# Reshaping a minibinder's interface with a PrtN family protein

The target, a pyocin activator PrtN family protein from Psychrobacter, presents a chemically mixed site. A largely nonpolar patch of isoleucine, tyrosine, proline and leucine lies alongside a polar, positively charged loop with exposed backbone. A binder must cover the first while compensating for the water it displaces from the second.

Target sequence: MTDTNTESILIERYQYNPLIPLKLVADDYLPEIKWETLKERARKQDLPFPVVIGGSKNRSTYHVNVKSLARWIDKVSADADKDHLSMQA

Starting binder sequence: QRAASASEITARTEETLERIMANIEAASKRIQELLIRLRNDPDGDDDDDELEAELELALFQFRSLIEYAIDLQAEVEEADSSSSASASAHS

Structure prediction before any mutation:
């Protein structure tokens, strides 16, 4: 477990695609947020991780780099660990 | 660093690299298919804009796979060098 990092877990989870469709990320990690709101936030870069925006003017695509997603998960986990240790004191 | 731990990291990284390489091959075939469709379509068609957007995304995904593979290969080479450096001293 200590030799396995978040990035390694995520790359396996997302079938070895380092560029993950935002919809898949959202279904796994942000299920409470409606897709239209996620797209709006992605266009503003207002999500906790950068979103790669591509596609045509008529049909945008949204992807998340696996490294960026891993950094966000690690940050959230570190913040929770800090809160937990605070409550144990 | 434990030798078994370094060996396990290298093996896992090589397995991941093999899977990334398979995805690179698939992405290459996707790009080739899109290029063929662009050549076979009439010039200036509206469908060309959609195909060009799909090609742009496919190229970006392909580059992401290549960059990830390069990073993994560097990890493998660094692990091998570390083991070799441990085993032999150069004067």

Initially, the binder's first helix lies against target Ile11 and Tyr16, while its second runs from target Gly55 across Leu19 and Pro18 to Lys67. However plausible, all structures and binding effects described here are computed, not measured. Each variant is built from and compared with the best design so far, called the reference.

## 1. T16I

This replacement in the first helix is predicted to improve binding. Binder Thr16 rests against target Tyr16, whereas isoleucine reaches both Tyr16 and Ile11. Isoleucine keeps threonine's branched shape but trades the hydroxyl for more hydrocarbon, which probably suits these nonpolar neighbours. T16I enters the reference.

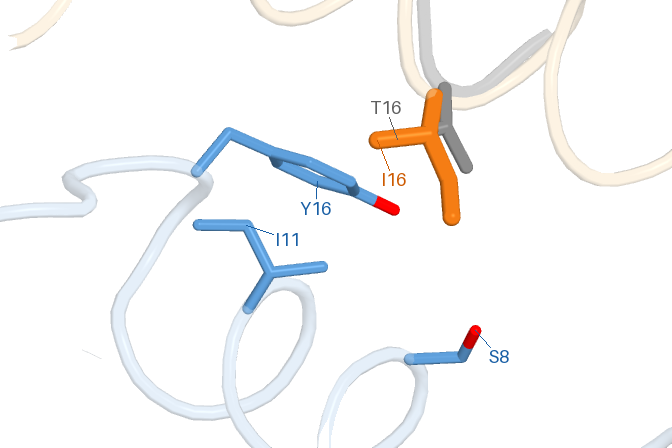
T16I, with the old side chain in gray, the new one in orange, and target Ser8, Ile11 and Tyr16 in blue. Dashes in these pictures mark polar contacts in a single prediction; the discussion ignores those that don't recur across predictions.

## 2. E50R/E56N/D80K

The calculation favors these second-helix replacements, and all three are kept. Binder Glu56 only grazes the target loop, but Asn56 hydrogen bonds to the backbone of its Gly55. Binder Arg50 lies against target Arg59, giving up the salt bridge made by Glu50, while position 80 makes no lasting contact.

Nearby, binder Asp49 now pairs with target Arg59 and hydrogen bonds to Ser56, which binder Glu52 also touches. This reorganized polar network may explain the gain, though no single replacement can be credited.

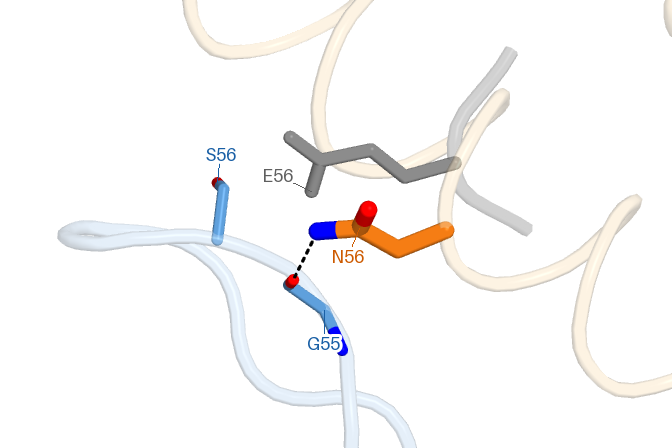
E56N beside target Gly55 and Ser56.

## 3. Q1S/R19H/S64V

Together, these replacements are predicted to be neutral. Binder Val64, in the second helix, sits against target Pro18 and Leu19, which serine only brushes. In the first helix, His19 preserves arginine's contact with target Tyr16, and binder Asn23 gains a hydrogen bond to target Asn17. The binder's first residue has no steady partner either way. The added contacts bring no evident net benefit, and the reference stands.

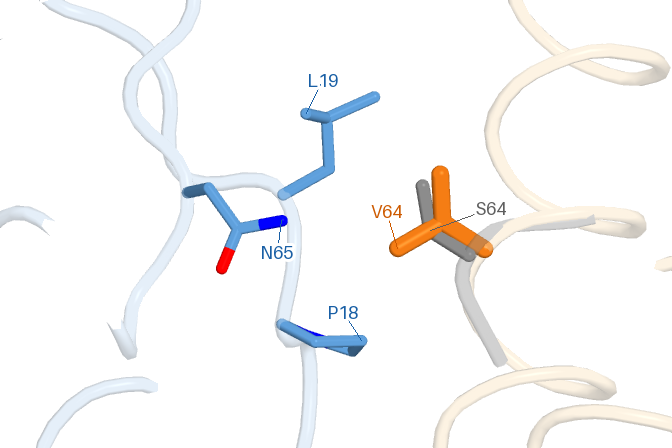
S64V with target Pro18, Leu19 and Asn65.

## 4. L65N

L65N is strongly disfavored by the calculation and is dropped. Both leucine and asparagine touch target Pro18 from the second helix. Elsewhere, binder Ile20 shifts from target Ile11 to Pro18, and binder Asn23 loses its hydrogen bond to the backbone of target Gln15. Placing a polar amide against proline may be costly in this particular sequence context, but the contacts do not clearly explain so large an effect.

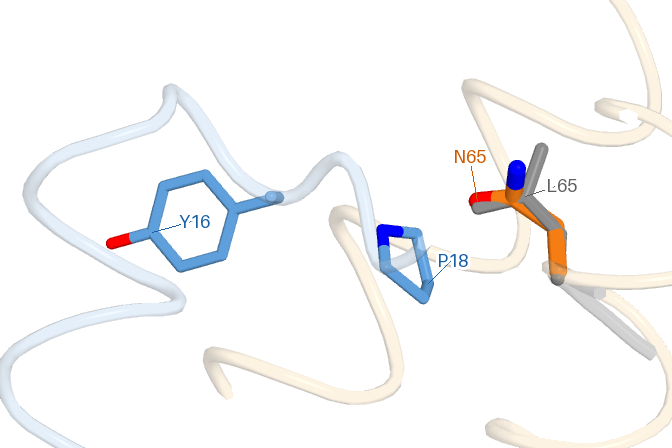
L65N near target Tyr16 and Pro18.

## 5. D46W/D49L

This variant is a far poorer predicted binder. In the reference, both second-helix aspartates form salt bridges with target Arg59, and binder Asp49 also hydrogen bonds to target Ser56 and leans on Asn58. The variant cannot be placed reliably on the target, so its contacts are unknown. Tryptophan and leucine offer no negative charge to this basic loop, a likely reason for the loss, although their effects cannot be separated. Neither is retained.

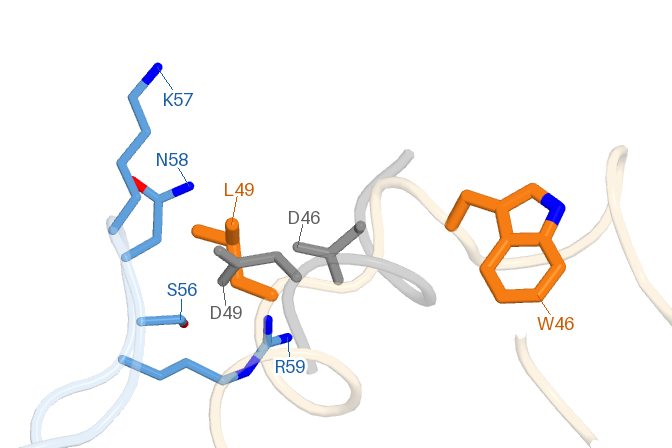
D46W/D49L laid onto the reference's pose, with target Ser56, Lys57, Asn58 and Arg59.

## 6. T13K

The calculation is indifferent to T13K. Binder Thr13, in the first helix, has no persistent target contact, and the longer lysine merely skims target Thr4. Its charge probably stays in water, where it would contribute little. The reference keeps threonine.

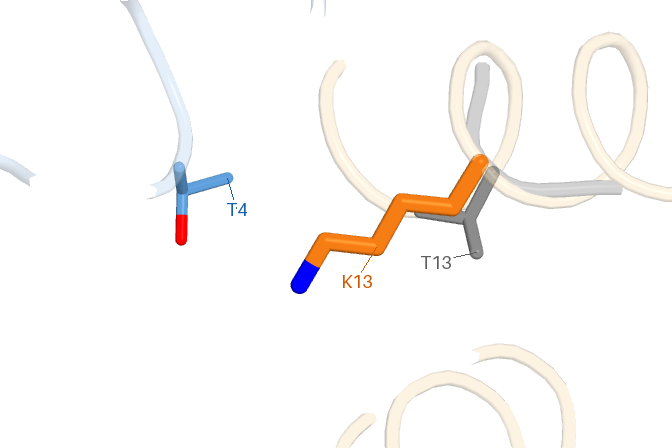
T13K and target Thr4.

## 7. Q1S/F60L

This pair is predicted to be beneficial, and both replacements join the reference. The binder's first residue still has no stable contact. In the second helix, Phe60 presses against target Leu19, whereas the smaller Leu60 lightly touches target Leu19, Val52 and Gly54. Binder Asp49 also gains a hydrogen bond to the backbone of target Asn58. Removing the bulky ring might let the helix settle against the loop, but this variant does not isolate F60L.

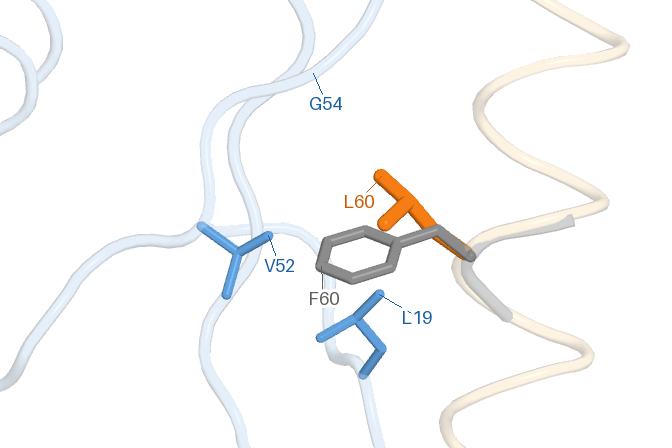
F60L among target Leu19, Val52 and Gly54.

## 8. R50L/Q61L/S64R

These second-helix replacements are predicted to impair binding severely and are discarded. In the reference, binder Arg50 lies along target Arg59, binder Gln61 brushes target Leu19 and His63, and binder Ser64 meets target Leu19. No trustworthy arrangement emerges for the variant. A long, charged arginine could be hard to accommodate where serine faces a leucine, but either of the other changes could also be responsible.

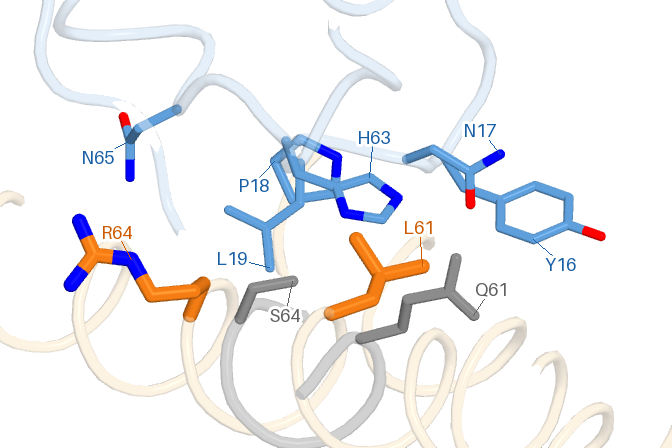
Q61L/S64R with target Tyr16, Asn17, Pro18, Leu19, His63 and Asn65.

## 9. I20M/D49L/R50M

The calculation heavily disfavors this combination, leaving the reference unchanged. The methionines keep their predecessors' partners: target Ile11, Tyr16 and Pro18 for binder position 20, and target Arg59 for position 50. Binder Leu49, however, only grazes Arg59, losing aspartate's salt bridge and its hydrogen bonds to target Ser56 and Asn58.

Binder Asp46 also lets go of target Arg59, and binder Arg12 loses its hydrogen bond to target Ser8, although binder Asn23 gains one to target Asn17. Disruption of the polar network is a plausible cause, consistent with variant 5, but neither variant tests D49L alone.

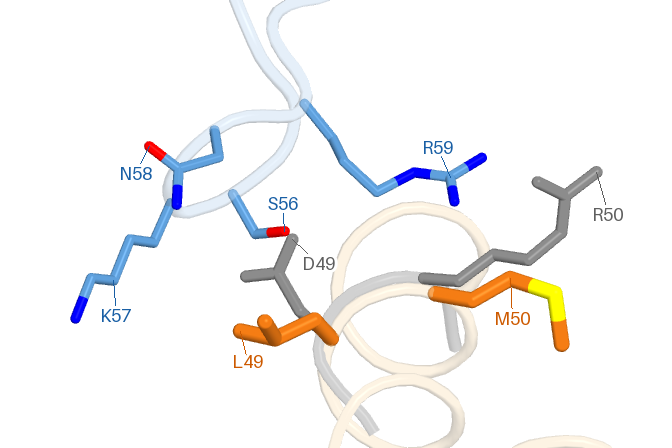
D49L/R50M beside target Ser56, Lys57, Asn58 and Arg59.

## 10. R19H

On its own, R19H is predicted to be neutral. Arginine and histidine both rest against target Tyr16 from the binder's first helix. Each has a flat, nitrogen-containing group able to lie against an aromatic ring, which may make them interchangeable here. Arg19 stays in the reference.

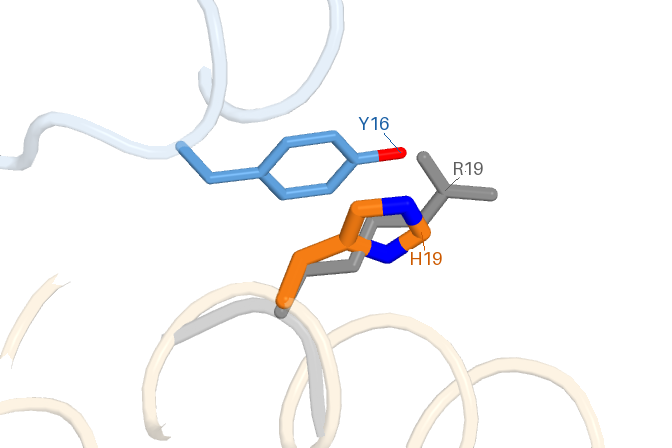
R19H next to target Tyr16.

## 11. E15N

Predicted binding is essentially unchanged by E15N. Binder Glu15, in the first helix, has no regular partner on the target, and asparagine makes only glancing contact with target Tyr16. Binder Arg12 loses its hydrogen bond to the backbone of target Ser8, which suggests that this bond is dispensable. The replacement is not adopted.

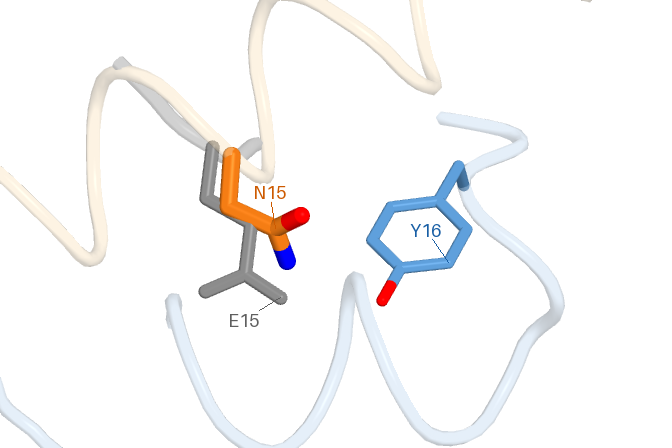
E15N with target Tyr16.

## 12. D46V/A53L/L65V

This second-helix trio is predicted to be highly deleterious and is set aside. In the reference, binder Asp46 bonds to target Arg59, binder Ala53 fits against target Gly55 and Arg59, and binder Leu65 covers target Pro18. The variant yields no dependable model of the complex. Lost charge at 46, crowding at 53 and shorter reach at 65 are all possible causes, as is valine's modest tendency to form helices.

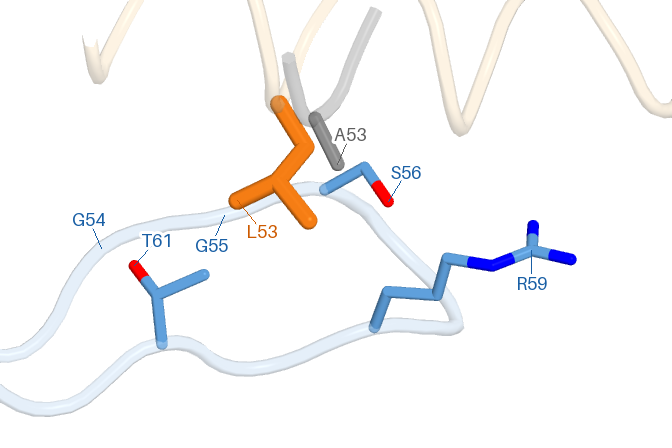
A53L laid onto the reference's pose, with target Gly54, Gly55, Ser56, Arg59 and Thr61.

## 13. L60V

L60V gives a poorer predicted binder, so leucine remains. Binder Val60 settles against target Leu19 but lacks leucine's light contacts with target Val52 and Gly54. Along the same helix, Asp46 loses its salt bridge to target Arg59, while binder Glu75 picks up target Met1. A shorter side chain that branches close to the backbone may shift how the whole helix sits.

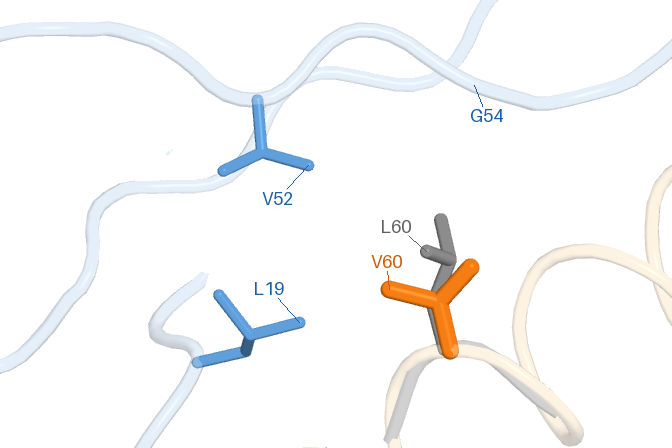
L60V with target Leu19, Val52 and Gly54.

## 14. T13K/Q73V/S81V

The calculation neither favors nor disfavors this variant, and it is not carried forward. Binder position 13, in the first helix, and positions 73 and 81, in the second, lack steady target contacts before and after. Hydrogen bonds from binder Asp46 to target Arg59 and from binder Asp49 to target Asn58 disappear, as does the salt bridge from binder Asp71 to target Lys67. Some polar contacts can apparently lapse at little cost.

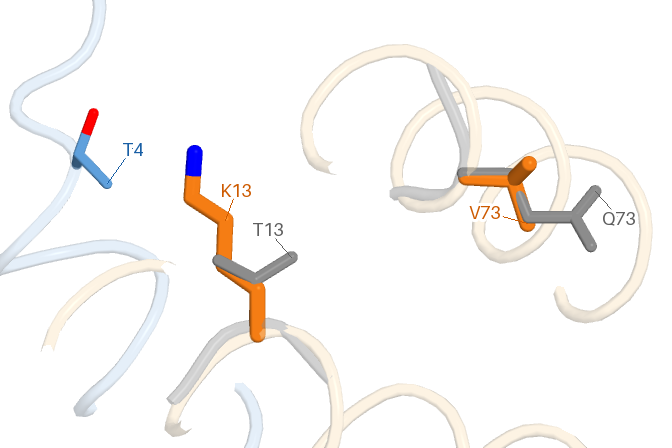
T13K/Q73V, shown with target Thr4.

## 15. R19L/R50Y

Replacing these two arginines is predicted to impair binding greatly, and the reference keeps both. There, binder Arg19 contacts target Tyr16 and binder Arg50 contacts target Arg59. The variant's placement is too uncertain to reveal new contacts, so the cause is unresolved. Variants 8 and 9 also fare badly with a less polar residue at position 50, but always alongside other changes.

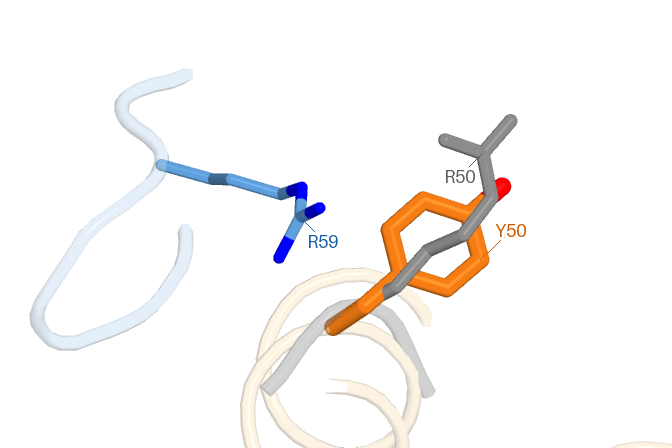
R50Y laid onto the reference's pose, beside target Arg59.

## 16. I9Q

This first-helix replacement is predicted to be neutral. Neither isoleucine nor glutamine at binder position 9 engages the target consistently, which probably explains why a change in polarity matters so little. The reference is unaltered.

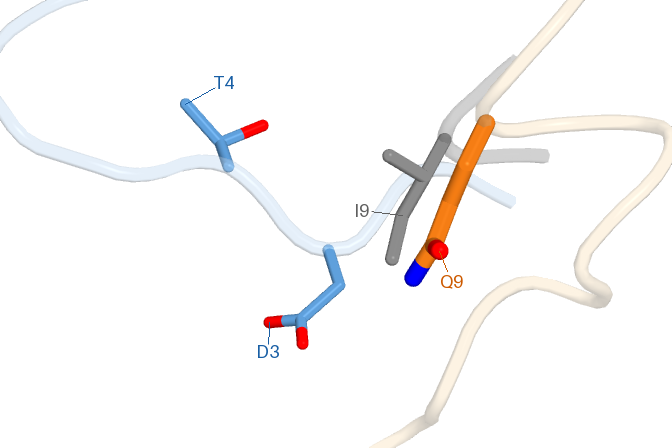
I9Q with target Asp3 and Thr4.

## 17. S64V/L65N

This variant is about as good a predicted binder as the reference, which it does not displace. Binder Val64 adds target Pro18 to serine's contact with Leu19, binder Asn65 still touches Pro18, and binder Leu60 sits more firmly on target Leu19 and Val52. Meanwhile, binder Ile20 loses target Ile11 and Tyr16, and binder Asn23 loses its bond to target Gln15.

L65N alone is strongly disfavored in variant 4. The neighbouring valine may restore nonpolar cover, but the reference has since acquired Q1S/F60L, so the tolerance cannot be assigned to S64V.

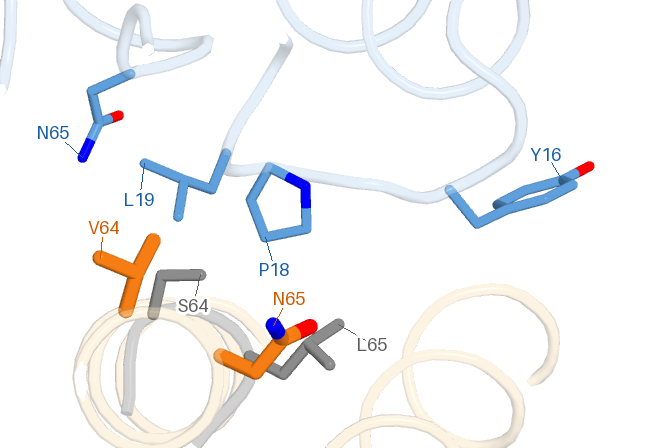
S64V/L65N with the target's Tyr16, Pro18, Leu19 and Asn65.

## 18. I16F

I16F is disfavored by the calculation and is not kept. In the binder's first helix, phenylalanine retains isoleucine's contacts with target Ser8, Ile11 and Tyr16 and adds Met1. Binder Arg12 loses its hydrogen bond to target Ser8, but variant 11 tolerates that loss. The contacts therefore leave the result unexplained, though a rigid ring may fit this patch less comfortably than isoleucine.

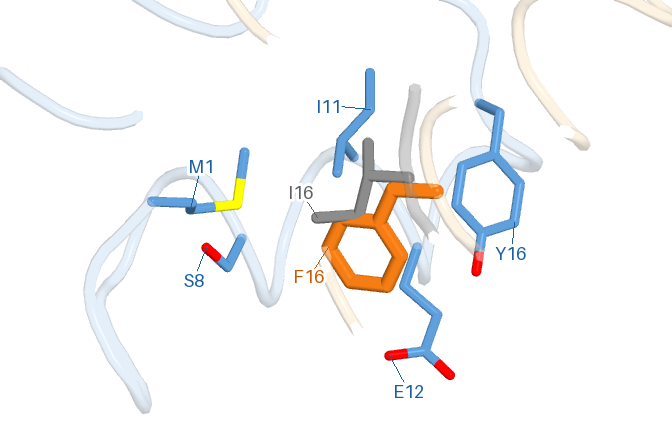
I16F among target Met1, Ser8, Ile11, Glu12 and Tyr16.

## The resulting design

The best design is variant 7, carrying Q1S/T16I/E50R/E56N/F60L/D80K. It is a far better predicted binder than the starting design, and its interface is modelled with confidence.

Final binder sequence: SRAASASEITARTEEILERIMANIEAASKRIQELLIRLRNDPDGDDDDDRLEAELNLALLQFRSLIEYAIDLQAEVEEAKSSSSASASAHS

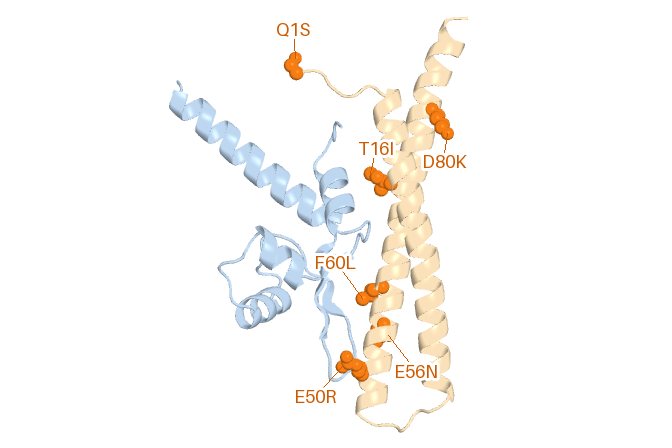
The whole final complex, with the target in pale blue, the binder in pale orange, and side chains that differ from the start as orange spheres.

## What this target wants from a binder

Against target Ile11 and Tyr16, the predictions favor a medium-sized aliphatic side chain at binder position 16, where isoleucine outperforms both threonine and phenylalanine. Binder Ile20 extends this nonpolar surface, Asn23 hydrogen bonds to the adjacent target backbone, and binder position 19 accepts arginine or histidine.

At the target loop from Gly55 to Arg59, they favor polar partners: binder Asp46 and Asp49 for salt bridges, Asn56 for a backbone hydrogen bond, and Arg50 and the small Ala53 alongside. This evidence comes from combined replacements, so it supports the group more firmly than any member.

Near target Pro18 and Leu19, leucine is preferred to valine at binder position 60 and is the safer choice at 65, where asparagine is tolerated in only one of two settings. Binder Leu57 on target His63, and binder Tyr68 between target Glu7, Ile11, Pro18 and Lys67, also support the modelled interface, though no variant tests them.

The predictions argue against combinations that make the loop-facing charged residues hydrophobic, and show little to gain from the replacements tried at peripheral binder positions 9, 13 and 15. They favor moderately sized nonpolar side chains on the patch, with acidic and hydrogen-bonding groups at the loop.